Interviewer: The target is a DUF7041 domain-containing protein from Araneoidea spiders, possibly just one domain, and the design is a 93-residue minibinder.

Target: MSEEESSPAANIARISVKVPPFWRANPEIWFSQMESQFVLAGITTEITKFHHVVSVLQPEELGIVGDIILNPPVVKPYTALRTRLCSQYAETEEQRLRGLIQGCSSVIVSLLVCYWR

Starting binder: SSSELAERVLRRNGNPSPEQARIIRRVGENIDRAEDEMSPELPEGYVRAVIRYFEARREGRSEEERRSYDRLIDILYELKEEIVRFLLRRRAQ

The predicted pose of the binder on its target:
């Protein structure tokens, strides 16, 4: 859909930002999609990005970032959410994969983890 | 402002604990940090997220802690309703 958003500056959060459900399998891609939406909508401040993300998180994500939600850092609250969520799910996926291939040599496990990422 | 709505809700809720009042005021302050580019619906979404966070933390807590969480959650729901009423008044213009 081409850009007929000449009026959306006043409606940035309603129409210009499409907020898909959080994607646990690859949070990096989800955040990349959000960041593209922020650029298109002209959203630049960390606190506004923070609120967009928080409004669509599910209970599992809220538990991971609850401290940030209640006491957002003054500087870079959106970055804090992104870093926490991407780190948490990257570690969980690696742990799951490592458990599935346990029993192989450590060299083989390291190569398989790299390929499965 | 959402800080004003938070104070209004606190006055209506009798005698909230100091920690409950601090959390409610903090929620209002966090909404007020947002700039004009923010959607009017995002303050409601933020309060809903805080509610869902405390609902999850309530699980497995002692009976006394659960009652404290329940009181806080009730106040948060009132704040959310005040935010919704504010949005509806703006749309009526």
């Amino acid at each position: 859909m081409s850009e007929e958003e000449s009026s959306p500056a006043a409606n940035i959060a309603r129409i210009s930002v499409k907020v898909p459900p959080f994607w646990r399998a690859n949070p990096e891609i989800w955040f990349s999609q959000m960041e593209s939406q922020f650029v298109l909508a002209g959203i630049t401040t960390e606190i506004t990005k923070f609120h967009h993300v928080v409004s669509v998180l599910q209970p599992e994500e809220l538990g991971i970032v609850g401290d940030i939600i209640l006491n957002p850092p003054v500087v870079k609250p959106y970055t804090a959410l992104r870093t926490r969520l991407c780190s948490q799910y990257a570690e969980t996926e690696e742990q799951r994969l490592r458990g599935l291939i346990q029993g192989c040599s450590s060299v083989i496990v390291s190569l398989l983890v790299c390929y499965w990422r | 402002s959402s800080s004003e709505l938070a104070e209004r809700v606190l006055r209506r809720n009798g005698n909230p604990s100091p920690e409950q009042a601090r959390i409610i005021r903090r929620v209002g302050e966090n909404i007020d940090r947002a700039e004009d580019e923010m959607s009017p619906e995002l303050p409601e979404g933020y309060v809903r997220a805080v509610i869902r966070y405390f609902e999850a933390r309530r699980e497995g807590r002692s009976e006394e802690e659960r009652r404290s969480y329940d009181r806080l959650i009730d106040i948060l729901y009132e704040l959310k309703e005040e935010i919704v009423r504010f949005l509806l008044r703006r749309r009526a213009q």

Where do they meet?

Designer: On a mostly helical patch including target Ile47, His51, Val54, Leu62 and Leu70, and the loop around Pro72. These structures and outcomes are predictions, with no measured affinities behind them.

Interviewer: Replacements name binder residues, and each step is compared with the incumbent, the best design so far. Is Arg33→Leu + Leu42→His + Val50→Lys + Arg52→His stronger or weaker?

Designer: Far weaker, as predicted, with no reliable pose. Leucine cannot make Arg33's hydrogen bonds to the target loop, and lysine puts charge where Val50 meets target Leu70. Either could hurt, but neither is tested alone.

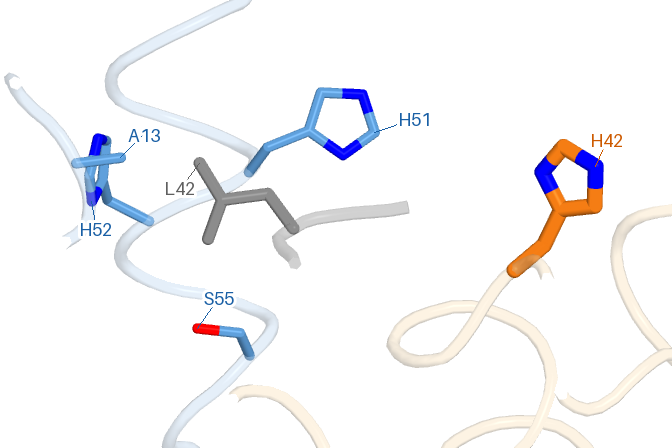
Leu42→His overlaid on the earlier pose near target His51 and His52, with the old side chain gray, the new orange and target residues blue. Each close-up shows one of several predicted models, with close polar atoms joined by dashes; the text follows the consensus of the predictions, so the two can differ.

Interviewer: How should Arg48→Lys rank?

Designer: Level, by prediction. Arg48 only grazes target Ser55, and lysine keeps the charge without a lasting contact, so little seems at stake.

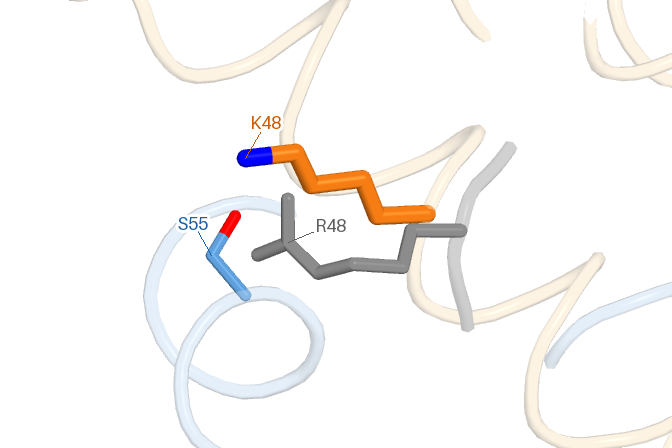
Arg48→Lys with target Ser55.

Interviewer: Describe how Tyr46→Arg binds.

Designer: Much more weakly in the model, with no trustworthy placement. Tyr46, on the binder's third helix, rests against target Phe50, His51 and Ile69 and hydrogen-bonds to Ile69's backbone. A flexible, charged side chain probably suits that largely nonpolar spot poorly.

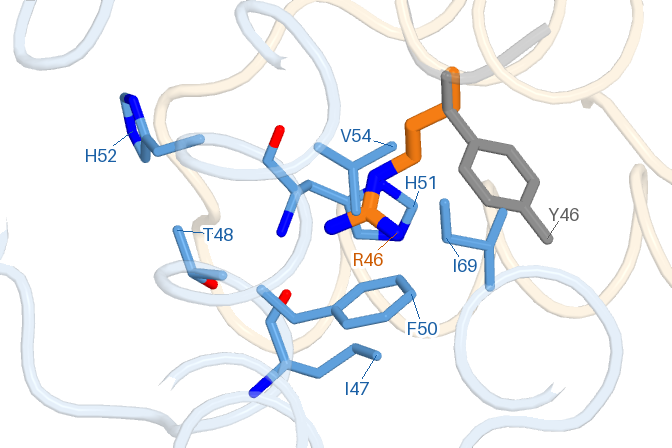
Tyr46→Arg overlaid on the earlier pose, with target Phe50, His51 and Ile69.

Interviewer: What does Tyr46→Gln do to recognition?

Designer: Predicted recognition suffers badly. Glutamine hydrogen-bonds to target His51 and Ser55 and lies against Val54, while binder Asn30 picks up target Ile69's backbone. But position 46 loses Phe50 and Ile69, and the new bonds apparently cannot replace the ring.

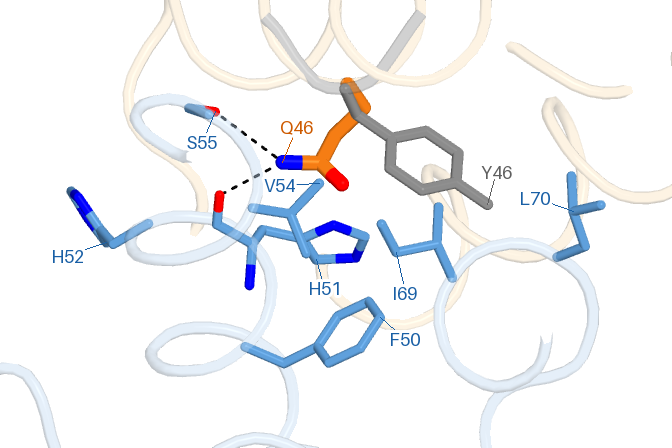
Tyr46→Gln with target Phe50, His51, Ser55 and Ile69.

Interviewer: With Glu41→Gln, would binding get stronger?

Designer: No, it is expected to stay about the same. Neither residue holds onto the target, and binder Arg52 leaves target Leu62 at no evident cost.

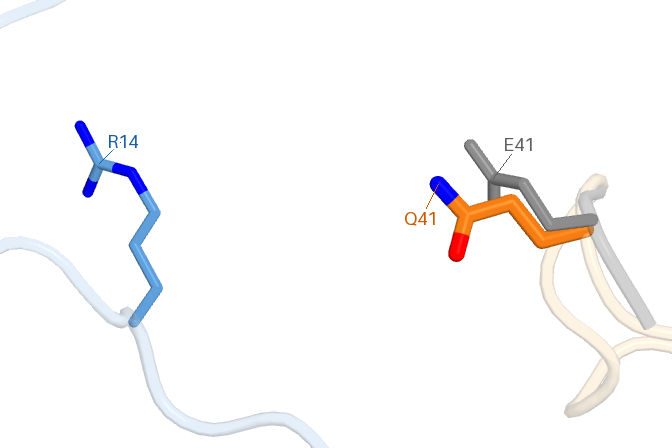
Glu41→Gln with target Arg14.

Interviewer: Is Asn30→Trp + Glu37→Ser + Glu41→Tyr + Leu42→Ser stronger or weaker?

Designer: Far weaker by prediction, and its position is uncertain. Asn30 hydrogen-bonds to target Leu70's backbone beside Pro72, where tryptophan may be too bulky. Serine also removes Leu42's nonpolar surface, so the blame cannot be assigned.

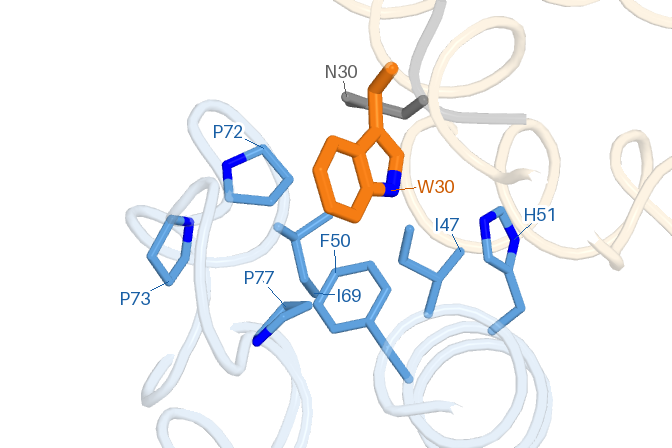
Asn30→Trp with target Ile69, Pro72 and Pro73.

Interviewer: Where does Gly45→Gln rank?

Designer: Far below the incumbent in predicted binding, without a dependable pose. Gly45, on the third helix, just brushes target Ser55, and that contact doesn't explain the drop.

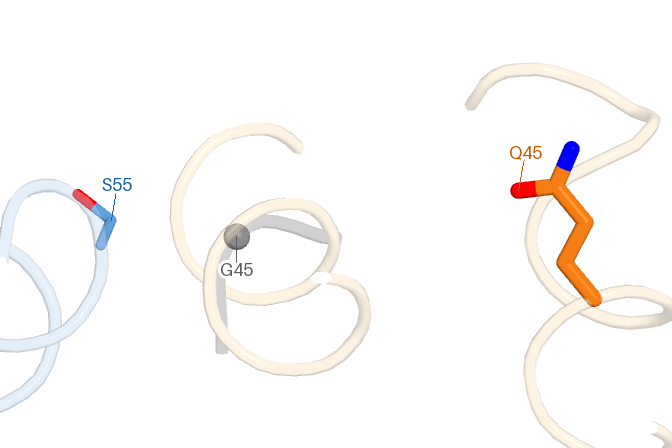
Gly45→Gln overlaid on the earlier pose, with target Ser55.

Interviewer: Describe how Gly45→His binds.

Designer: More tightly, the model says, so it becomes the incumbent. Histidine settles against target Ser55, and binder Glu37 gains a hydrogen bond to target Thr48. Size alone therefore cannot explain glutamine's result; a flat ring may simply fit better.

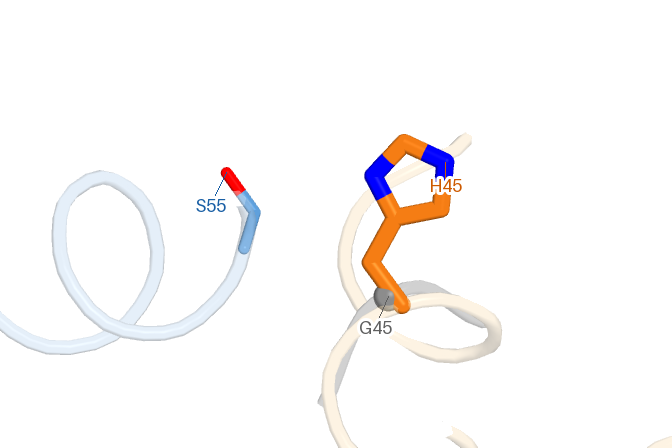
Gly45→His with target Ser55.

Interviewer: How does Leu42→Ala affect recognition?

Designer: It suffers greatly in the prediction. Leucine lies against target His51 and His52, which alanine no longer reaches. Binder Arg33 also loses its bonds to the target backbone at Pro72 and Val74, suggesting that Leu42 steadies the wider interface.

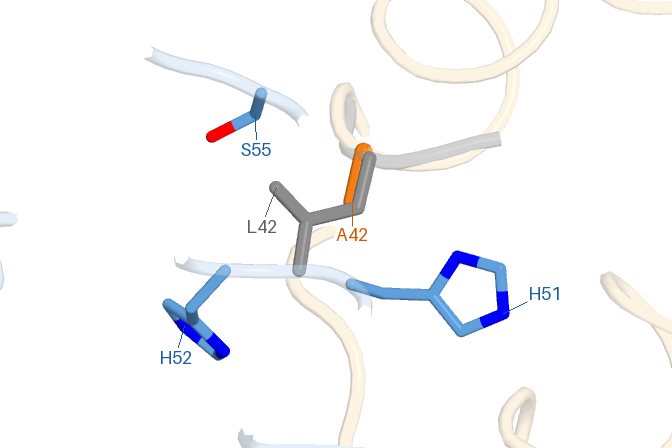
Leu42→Ala with target His51 and His52.

Interviewer: Would Arg33→Glu strengthen binding?

Designer: No, it is predicted to weaken sharply. From the second helix, Arg33 leans on target Ile47 and hydrogen-bonds to the backbone of Pro72, Pro73 and Val74. Glutamate keeps none of this, plausibly because it is shorter and cannot donate to backbone carbonyls.

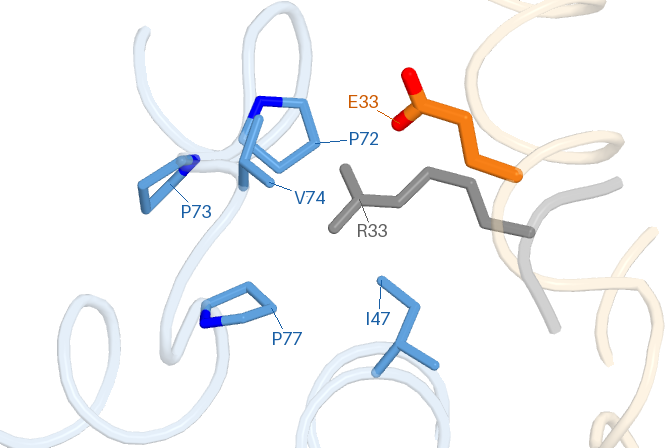
Arg33→Glu with target Ile47, Pro72, Pro73 and Val74.

Interviewer: Is Ala49→Val stronger or weaker?

Designer: Weaker, as computed. Alanine only skims target Val54 and Leu62, whereas valine presses on both and on Ile69. The extra contact doesn't help, perhaps because a branched side chain crowds the spot or suits the helix less.

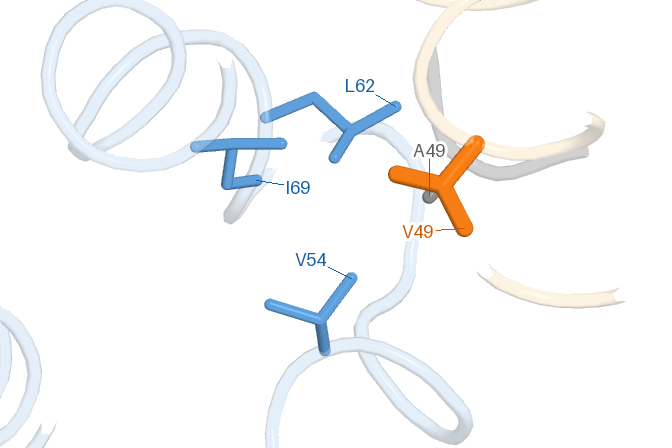
Ala49→Val with target Val54, Leu62 and Ile69.

Interviewer: How should Tyr46→Asn rank?

Designer: Far below the incumbent in the predictions, with no settled pose. Like glutamine and arginine, asparagine lacks the ring that seems needed against target Phe50 and His51.

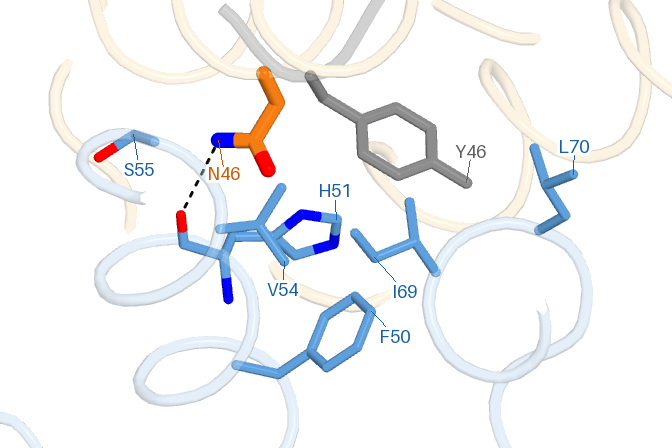
Tyr46→Asn with target Phe50, His51 and Ile69.

Interviewer: Describe how Arg26→Gln + Arg33→Pro + Glu37→Ile + Tyr46→Phe binds.

Designer: Far more weakly by computation, and it cannot be placed reliably. The old side chains hydrogen-bond to the target: Arg26 to Asn71, Arg33 to the loop, Glu37 to Thr45 and Thr48, and Tyr46 to Ile69. Proline may also disrupt the helix, so this cannot tell us whether Tyr46's hydroxyl is essential.

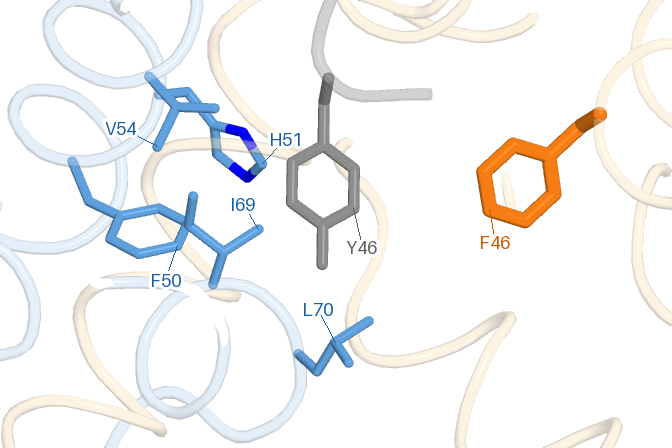
Tyr46→Phe overlaid on the earlier pose, with target Phe50, His51 and Ile69.

Interviewer: What does Ser39→Asp do to recognition?

Designer: Predicted recognition looks essentially unchanged. Both residues, in a binder loop, only brush target His52, so this edge seems to tolerate the charge.

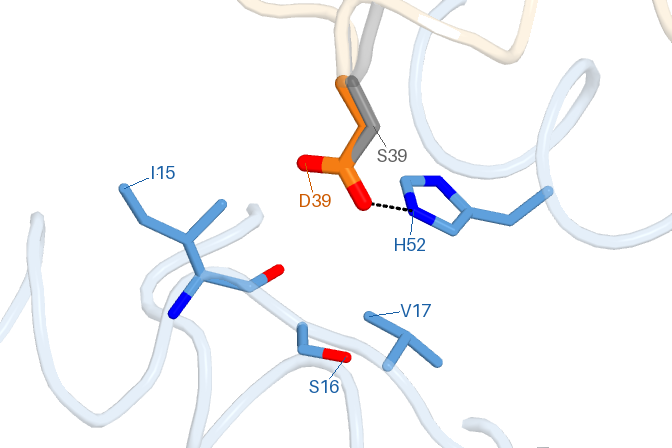
Ser39→Asp with target Val17 and His52.

Interviewer: With Arg26→Val + Leu42→Ile + Arg48→His + Arg52→Thr, would binding get stronger?

Designer: No, it is expected to weaken. Isoleucine keeps target His51 and His52, and threonine nestles against target Pro59 and Leu62. However, Arg26's hydrogen bond to target Asn71 goes, as does the one Arg48 makes to Ser55's backbone in this incumbent. Those losses may matter, though neither is isolated.

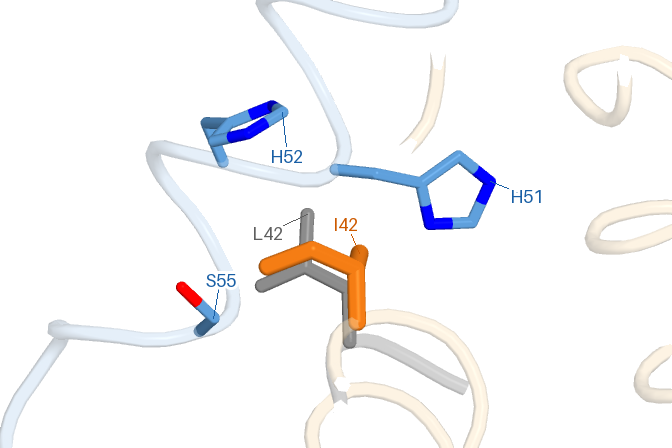
Leu42→Ile with target His51 and His52.

Interviewer: Is Gln20→Ala + Pro43→Ala + His45→Gly + Tyr69→Phe stronger or weaker?

Designer: Stronger, as predicted, and it becomes the incumbent. Binder positions 20, 43 and 69 make no lasting target contact before or after, and restoring glycine gives up histidine's packing on target Ser55. Elsewhere, binder Tyr46 and Ala49 settle on target Val54, and Arg52 bonds to Ser55's backbone, while Tyr46 loses packing on target Ile69 and Glu37 on Thr48. The binder may seat itself differently, but no single replacement can take the credit.

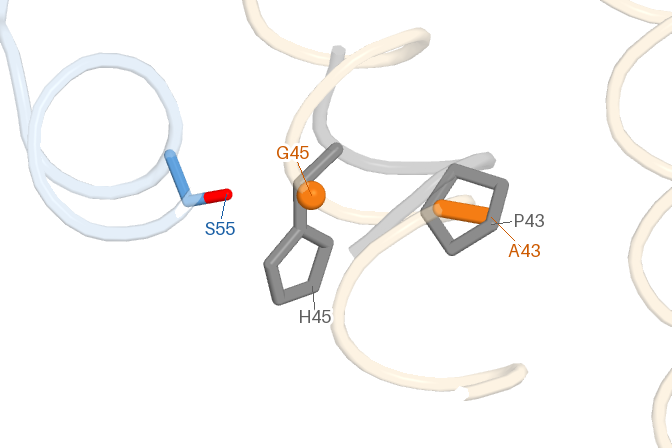
His45→Gly and Pro43→Ala with target Ser55.

Interviewer: Where does Pro40→Val + Leu42→Asp + Gly45→Ala + Glu55→Lys rank?

Designer: Far below the incumbent by prediction, with no credible pose. Binder Pro40 and Glu55 have no stable target contact, and Gly45 has little. Aspartate in place of Leu42's packing on the target histidines is a likely cause, though untested alone.

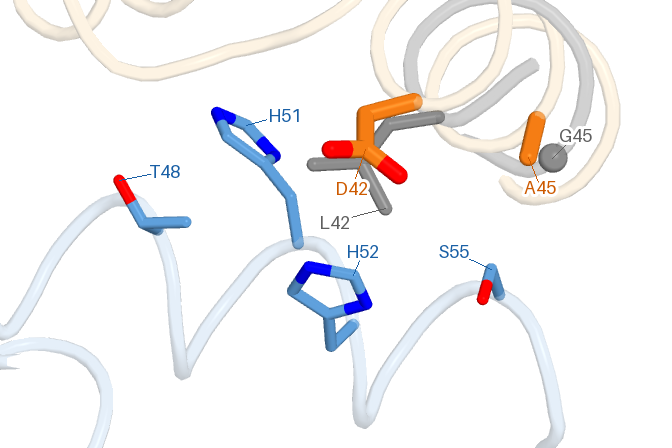
Leu42→Asp and Gly45→Ala with target Thr48, His51, His52 and Ser55.

Interviewer: Which design is best overall?

Designer: The one carrying Gln20→Ala + Pro43→Ala + Tyr69→Phe, with glycine back at 45. Its predicted binding is far better than the start's, and its interface is modelled with confidence.

Final binder: SSSELAERVLRRNGNPSPEAARIIRRVGENIDRAEDEMSPELAEGYVRAVIRYFEARREGRSEEERRSFDRLIDILYELKEEIVRFLLRRRAQ

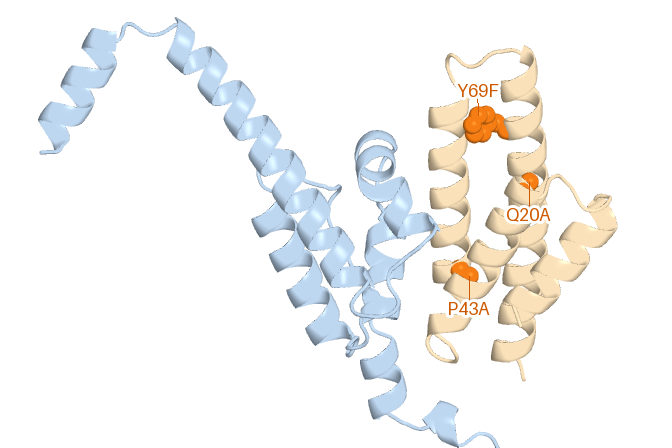
The final complex, with the target pale blue, the binder pale orange and side chains differing from the start as orange spheres.

Interviewer: So what does this target want from a binder?

Designer: The predictions favor tyrosine at binder position 46, against target Phe50, His51 and Val54; a sizeable nonpolar residue such as leucine at 42, against target His51 and His52; and arginine at 33, bonding to the target loop's backbone. Small alanine is preferred to valine at 49. At 45, glycine or histidine can serve, whereas glutamine fares badly.

The best model also covers target Leu70 with binder Val50, Tyr53 and Phe54, and draws hydrogen bonds from binder Arg26, Asn30, Glu37 and Arg52, though none of these is tested alone. Binder positions 39, 41 and 48 tolerate the modest changes tried. The predictions argue against trading Tyr46's ring for a polar chain, shrinking Leu42, reversing Arg33's charge, or assuming that more contact means tighter binding.